# Varying a minibinder against a bacterial acyl dehydratase

The target was a bacterial acyl dehydratase.

Target sequence: MNVGDTRTLELPRISRTTLALYAGASGDHNPAHIDIDACREVGIDDVFAHGMLSMAYLGHLLTDWVPQNKIRSYSVRFAAVTPVNAEPTCRGTVVRVEGSLAHLDLTTTLPDGTVTLRGTAVVTT

Starting binder: MRVRRYRVRYRFRENGRDVFLDADVAVTDTSLRIEAVVTGADEADPDAVLENLYKLGDRFLPARVGVEATLTRDGDVLIIEYREN

Computed backbone of the complex, before any changes:
């Protein structure tokens, strides 16, 4: 890995079916992820993805790039909600290499430019 | 703030086989720490393991805007933590 190396992962549309299946599998049944009528009762236009689902997707960019056992740390800040039917793009950039360690900046971005996740990782090279 | 602690065996299927996350969970209203070890399958898909670790975290304390979540590894132990400010 060299400073300036990049990788991009284009996610498929995050469908209502995807959110329903994730809600069932995770046990996080918050209506904000499932029930548009419940969302609208509290002034939210539509359902949105679980934060950890978005962390999992950005994590796939990282594990496609490096073996899991070489990932020392992976951190994300949840910066904005990911609406249903979004088509996010995950991006990673090597920003520093120090000996056997590479430091990555990570983002997940919606087509309108909204950053939903800001993250970092430290990987062994 | 009261820490609630759980010891869990989380099961998921991969390629027709059971894979387990044997986890210790410490959770408050605003923080989560899970320390998990993979058992049951020698060569579990790393992506599937991480996806299910994240699902386990959502079960105990769903993430929301403003939270920072961190995954680390200490030997065979996978650790996920997050805290609200």
């Amino acid at each position: 890995m060299n400073v300036g190396d990049t990788r991009t992962l284009e996610l498929p549309r995050i469908s209502r079916t995807t959110l329903a299946l994730y809600a069932g599998a995770s046990g996080d049944h918050n209506p904000a992820h499932i029930d548009i009528d419940a969302c609208r009762e509290v002034g939210i236009d539509d359902v949105f993805a679980h934060g950890m689902l978005s962390m999992a997707y950005l994590g796939h960019l990282l594990t496609d790039w490096v073996p899991q056992n070489k990932i020392r740390s992976y951190s994300v800040r949840f910066a904005a909600v990911t609406p249903v039917n979004a088509e996010p793009t995950c991006r990673g950039t090597v920003v520093r290499v120090e000996g056997s360690l590479a430091h990555l900046d990570l983002t997940t971005t919606l087509p309108d430019g909204t950053v939903t996740l800001r993250g970092t990782a430290v990987v062994t090279t | 703030m009261r820490v609630r602690r759980y010891r869990v065996r989380y099961r998921f299927r991969e390629n027709g086989r059971d894979v387990f996350l044997d986890a210790d969970v410490a959770v408050t209203d605003t923080s989560l720490r899970i320390e998990a070890v993979v058992t049951g399958a020698d060569e579990a898909d790393p992506d599937a393991v991480l996806e299910n670790l994240y699902k386990l975290g959502d079960r105990f304390l769903p993430a929301r805007v403003g939270v920072e979540a961190t995954l680390t590894r200490d030997g065979d132990v996978l650790i996920i933590e997050y805290r609200e400010n």

All structures and effects on binding described here were computed, and none was measured in an experiment.

## The binder's helix and the loop after it

Round 1 changed the binder's Asp47 to Lys and Val65 to Ala. Asp47, in the helix, lay against the target's His60 and hydrogen-bonded to its Thr63, close to the like charge of its Asp64. Val65, in the loop, touched target Ala79 and Ala80. The pair was predicted to weaken binding, so the starting design remained the incumbent, the best so far. Lys47 formed a salt bridge with target Asp64, but Ala65 gave up the valine's packing, and binder Gly66 lost a hydrogen bond to target Arg77. These losses may have outweighed the charge pairing.

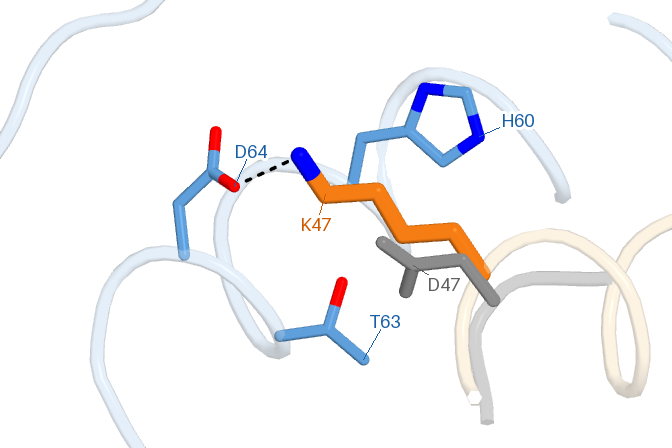
Asp47 to Lys near target His60, Thr63 and Asp64, with the old side chain gray, the new one orange and target residues blue. These views use one predicted model apiece and draw its polar contacts as dashes; the text goes by what most predictions agree on, which may be fewer bonds.

Round 2 combined Glu51 to Ala with Arg59 to Asp. Glu51 had hydrogen-bonded to target His60, and Arg59 to the backbone of target Ala25 and Ser26. The variant ranked far lower and was dropped. It could not be placed reliably on the target, so no contacts explain the result, although another acid near target Asp28 could plausibly be repelled.

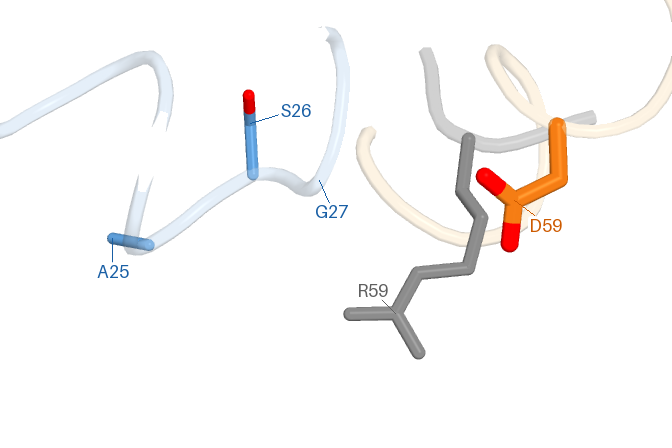
Arg59 to Asp, with target Ala25, Ser26 and Gly27.

In round 3, Glu51 to Gly came with Val65 to Met and Glu68 to Pro. Glu51 and Val65 held the contacts described above, while Glu68, in a binder strand, only grazed target Ser75, Val76 and Arg77. Predicted binding was greatly impaired, and the incumbent stayed. Met65 spread along target Phe78 to Val81, but Gly51 made no stable contact, and binder Val67 lost its backbone hydrogen bond with target Phe78. Proline can disrupt strand pairing and glycine can destabilize a helix, so either may have contributed.

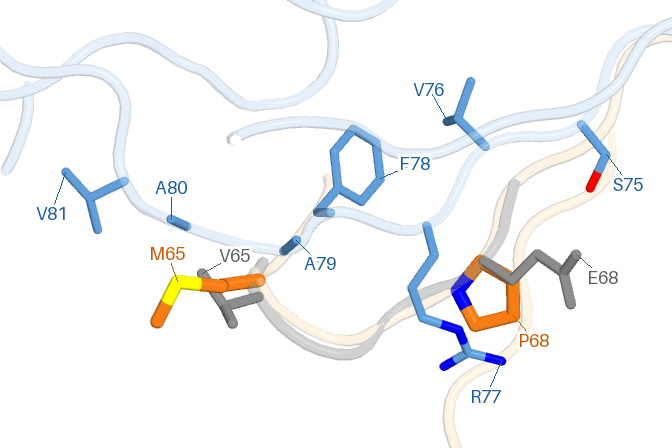
Val65 to Met and Glu68 to Pro along the target stretch from Ser75 to Val81.

## The paired strand and the neighboring helix

Round 4 changed only Arg73 to Ile, replacing a strand residue that hydrogen-bonded to target Gln68. This mutation was predicted to strengthen binding and was carried forward. Ile73 nestled against target Gln68 and Ile71, and its backbone paired with that of target Arg72. Side chains branched at the beta carbon favor strands, so isoleucine probably helped extend the pairing between the proteins.

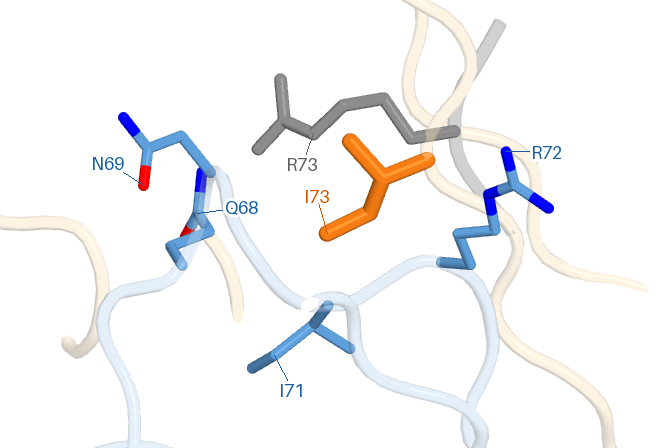
Arg73 to Ile beside target Gln68, Asn69, Ile71 and Arg72.

Round 5 introduced Leu50 to His and Leu71 to Met. Leu50 had rested on target Gln68, while Leu71 met target Tyr74 through both packing and backbone pairing. The variant ranked higher and became the incumbent. His50 added a hydrogen bond to target Gln68, Met71 preserved the leucine's contacts, and binder Tyr54 now reached target Tyr74. The added bond or a closer fit around that ring could account for the gain, but neither mutation was tested alone.

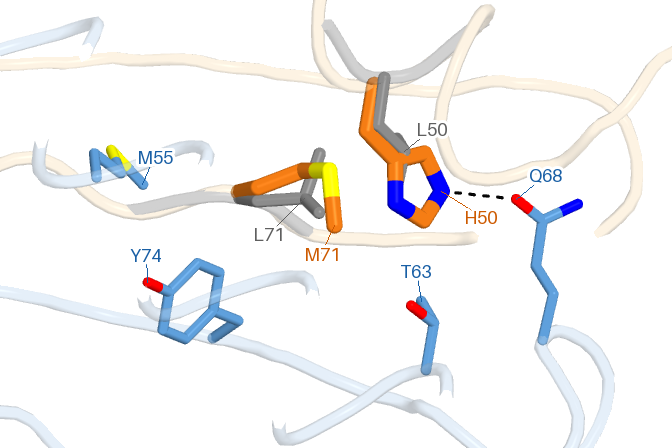
Leu50 to His and Leu71 to Met among target Met55, Thr63, Gln68 and Tyr74.

Round 6 tried Ile73 to Val, shortening the side chain that touched target Gln68 and Ile71. Predicted binding was essentially unchanged, and isoleucine stayed. Val73 lost that packing, and binder Met71 lost its packing against target Tyr74, yet the backbone bond to target Arg72 survived. This suggests that strand geometry mattered more at position 73 than side-chain reach.

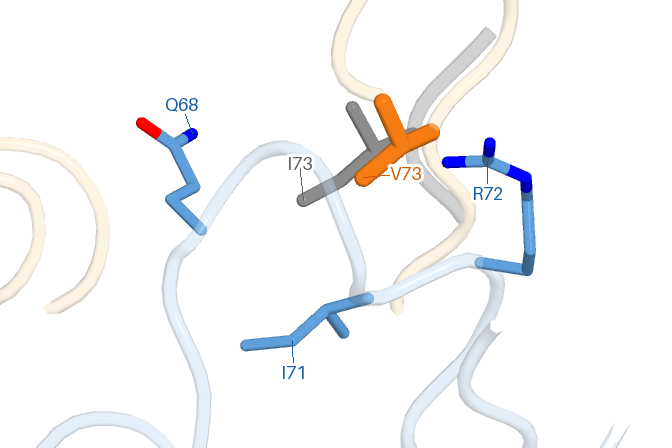
Ile73 to Val, with target Gln68, Ile71 and Arg72.

## Along the helix and across to the strand

Round 7 made three mutations: His50 to Leu, Glu51 to Ile and Pro62 to Asn. In the incumbent, His50 bonded to target Gln68, Glu51 only brushed target Ala56, and Pro62 leaned on target Asp28. The result ranked about level and was not kept. All three new side chains made only glancing contact, but binder Tyr10 and Asp58 gained hydrogen bonds to the target backbone, perhaps in compensation. Glu51 thus appeared replaceable, at least in this setting.

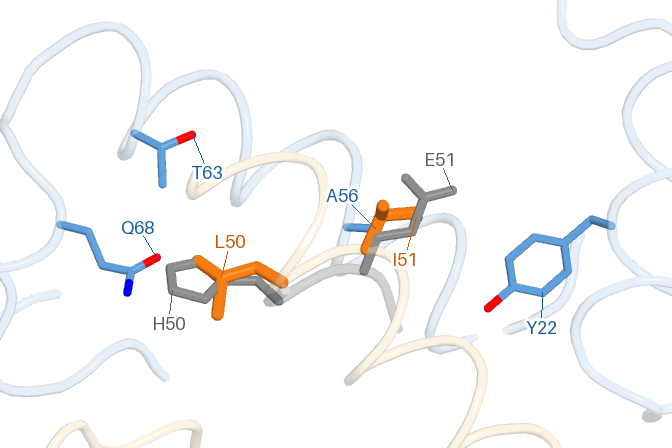
His50 to Leu and Glu51 to Ile near target Tyr22, Ala56, Thr63 and Gln68.

In round 8, Lys55 to Ala trimmed a helix residue that lay across target Tyr22, Ala25 and Ser26. The change was predicted to improve binding, and it joined the incumbent. Ala55 still touched target Tyr22 and Ser26, and no new contact appeared to explain the gain. Alanine may have stabilized the helix or avoided the cost of partly burying a charge.

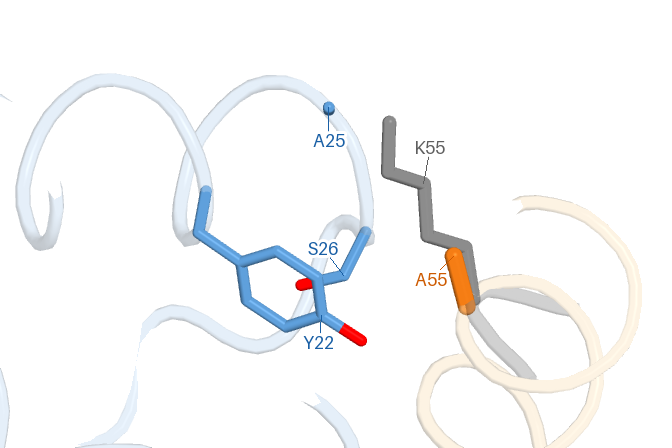
Lys55 to Ala facing target Tyr22, Ala25 and Ser26.

Round 9 changed Met71 to Gln where the binder's strand rested against target Tyr74. The variant ranked lower, so methionine was retained. Gln71 kept the backbone pairing but lost the packing, and binder Ile73 drew away from target Gln68 and Ile71. Similar contacts had disappeared harmlessly in round 6, so the likelier cost was placing a polar amide in a site suited to leucine or methionine.

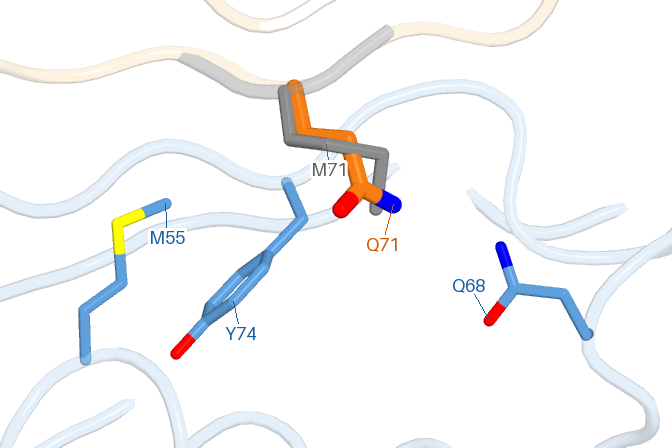
Met71 to Gln beside target Met55, Gln68 and Tyr74.

## The start of the helix and the loop by target Phe78

Round 10 brought together Asp47 to Thr, Ala63 to Val and Glu68 to Thr. Asp47 still sat by target His60, Thr63 and Asp64, Ala63 touched target Phe78, and Glu68 skimmed the target strand. Together they were predicted to strengthen binding, and all three were adopted. Thr47 kept the contacts with target His60 and Thr63 without the like charge, Val63 reached target Gly51 and Met52 as well as Phe78, and Thr68 remained peripheral. Less repulsion, fuller packing and threonine's preference for strands are all plausible causes that this round could not separate.

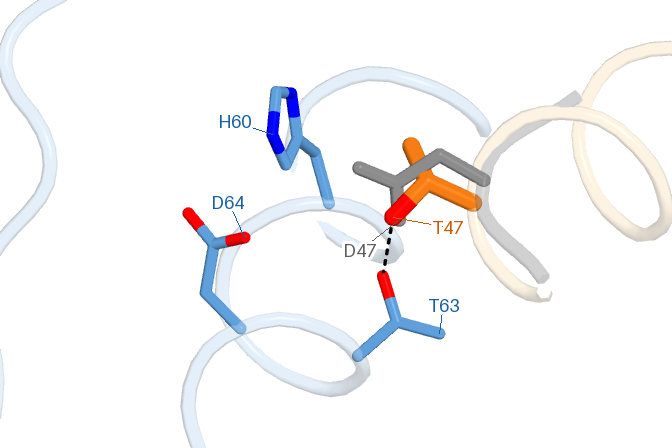
Asp47 to Thr near target His60, Thr63 and Asp64.

Round 11 tested Val63 to Tyr at the loop position contacting target Gly51, Met52 and Phe78. Predicted binding weakened, and valine stayed. Tyr63 picked up target His50 but let go of target Met52. Its large ring probably fitted this spot less well than a compact nonpolar group.

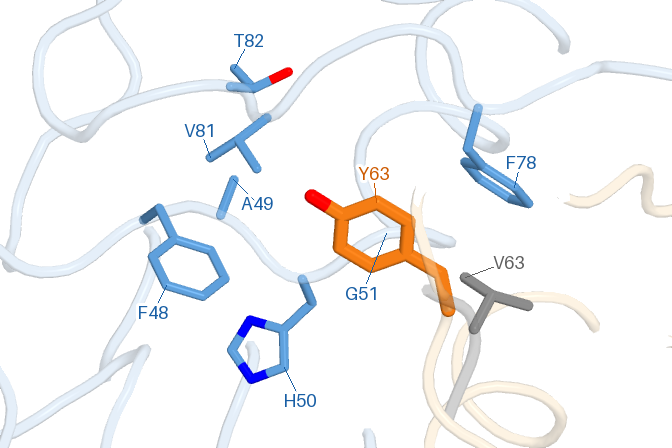
Val63 to Tyr among target residues including His50, Gly51 and Phe78.

## The middle of the helix and the flanks of the strand

Round 12 paired Tyr54 to Gln with Ile73 to Val. Tyr54 had lain against target Met52, Met55, Ala56 and Tyr74, and Ile73 against target Gln68 and Ile71. This variant ranked far below the incumbent and was discarded. Gln54 kept most of those neighbors and hydrogen-bonded to the backbone of target Ala56, but no longer reached target Tyr74. Val73 retained only its backbone pairing. Since valine alone had made little difference earlier, the likely cause was exchanging an aromatic ring for a polar group on a hydrophobic patch.

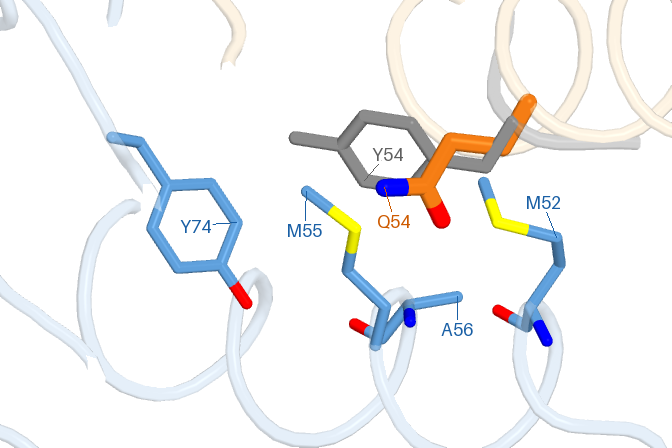
Tyr54 to Gln against target Met52, Met55, Ala56 and Tyr74.

In round 13, Tyr54 to Met, on the same patch, was accompanied by Arg64 to Leu, at a loop position that scarcely reached target Phe78. The combination was predicted to impair binding severely and was set aside. Met54 touched target Met52, Met55 and Ala56 but missed Tyr74. Leu64 settled against target Gly51, Met52 and Phe78, while binder Val63 lost the first two. Hydrophobic character alone may not replace the ring, though the rearranged loop could share the blame.

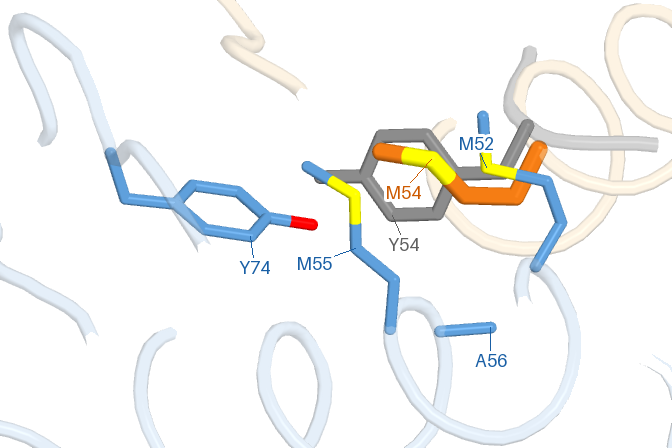
Tyr54 to Met, with target Met52, Met55, Ala56 and Tyr74.

Round 14 applied Ile73 to Val alone to the current incumbent, where isoleucine touched target Gln68 and Ile71. The ranking hardly moved, and the incumbent stood. Val73 contacted target Ile71 and Arg72 and maintained the backbone pairing, again suggesting that either branched residue would serve. It also pointed to Tyr54 to Gln as the source of the loss in round 12.

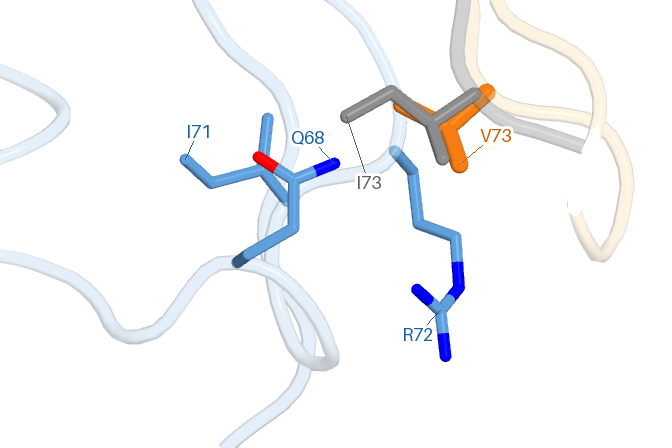
Ile73 to Val next to target Gln68, Ile71 and Arg72.

Round 15 combined Tyr54 to Ala with Ile73 to Val, removing the ring from the target's methionine patch and shortening the side chain by target Gln68. Binding was predicted to weaken sharply, and neither mutation was kept. Ala54 reached only target Met52, while Val73 held its backbone bond and touched target Ile71. Binder His50 made new contacts with target Tyr74, which apparently could not make up for the surface the ring had covered.

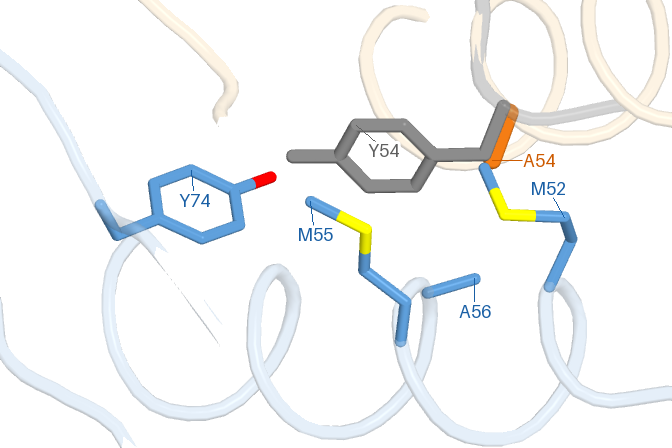
Tyr54 to Ala opposite target Met52, Met55, Ala56 and Tyr74.

Round 16 changed Arg64 to Ala, replacing a residue in only faint contact with target Phe78. The variant ranked about the same, so arginine remained. Ala64 was just as marginal, and binder His50 and Ile73 lost their packing against target Gln68 at no evident cost. The arginine side chain probably contributed little.

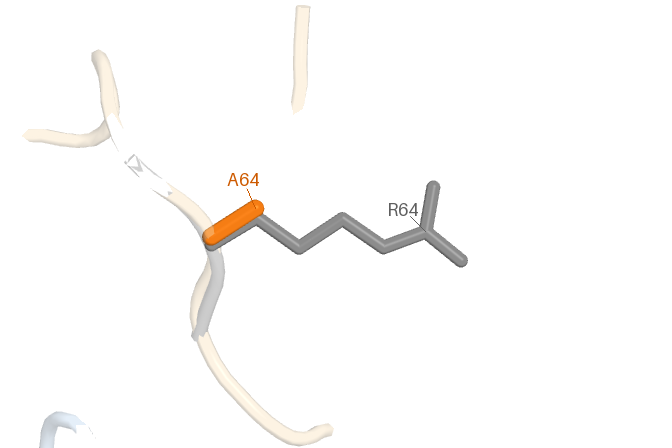
Arg64 to Ala, with no target residue near enough to be drawn.

## What this target wants from a binder

The best design overall was the incumbent from round 10, which ranked far higher than the start and had a confidently predicted interface. It carried Asp47 to Thr, Leu50 to His, Lys55 to Ala, Ala63 to Val, Glu68 to Thr, Leu71 to Met and Arg73 to Ile.

Final binder: MRVRRYRVRYRFRENGRDVFLDADVAVTDTSLRIEAVVTGADEADPTAVHENLYALGDRFLPVRVGVTATMTIDGDVLIIEYREN

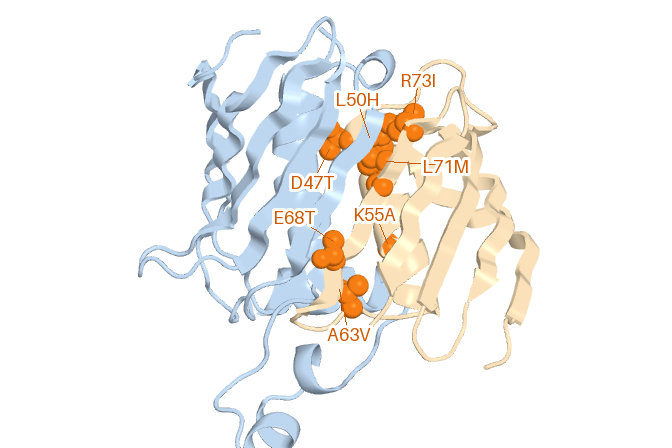
The whole final complex, with the target pale blue, the binder pale orange and side chains that differ from the start as orange spheres.

The predictions favor a binder that pairs a strand with the target's backbone from Arg72 to Phe78 and lays a helix over the adjacent hydrophobic patch. On that helix they favor tyrosine at position 54, spanning target Met52, Met55, Ala56 and Tyr74. On the strand they prefer a nonpolar residue at 71 and isoleucine or valine at 73. Alanine suits binder position 55, and a compact hydrophobic residue suits 63. Neutral hydrogen-bonding residues at 47 and 50 were favored only alongside other mutations, while position 64 tolerated alanine.

The predictions argue against removing the ring at binder position 54, a polar amide at 71 and a bulky ring at 63. Less certainly, because these mutations came in combinations, they disfavor an acid at 59, glycine within the helix and proline in the paired strand.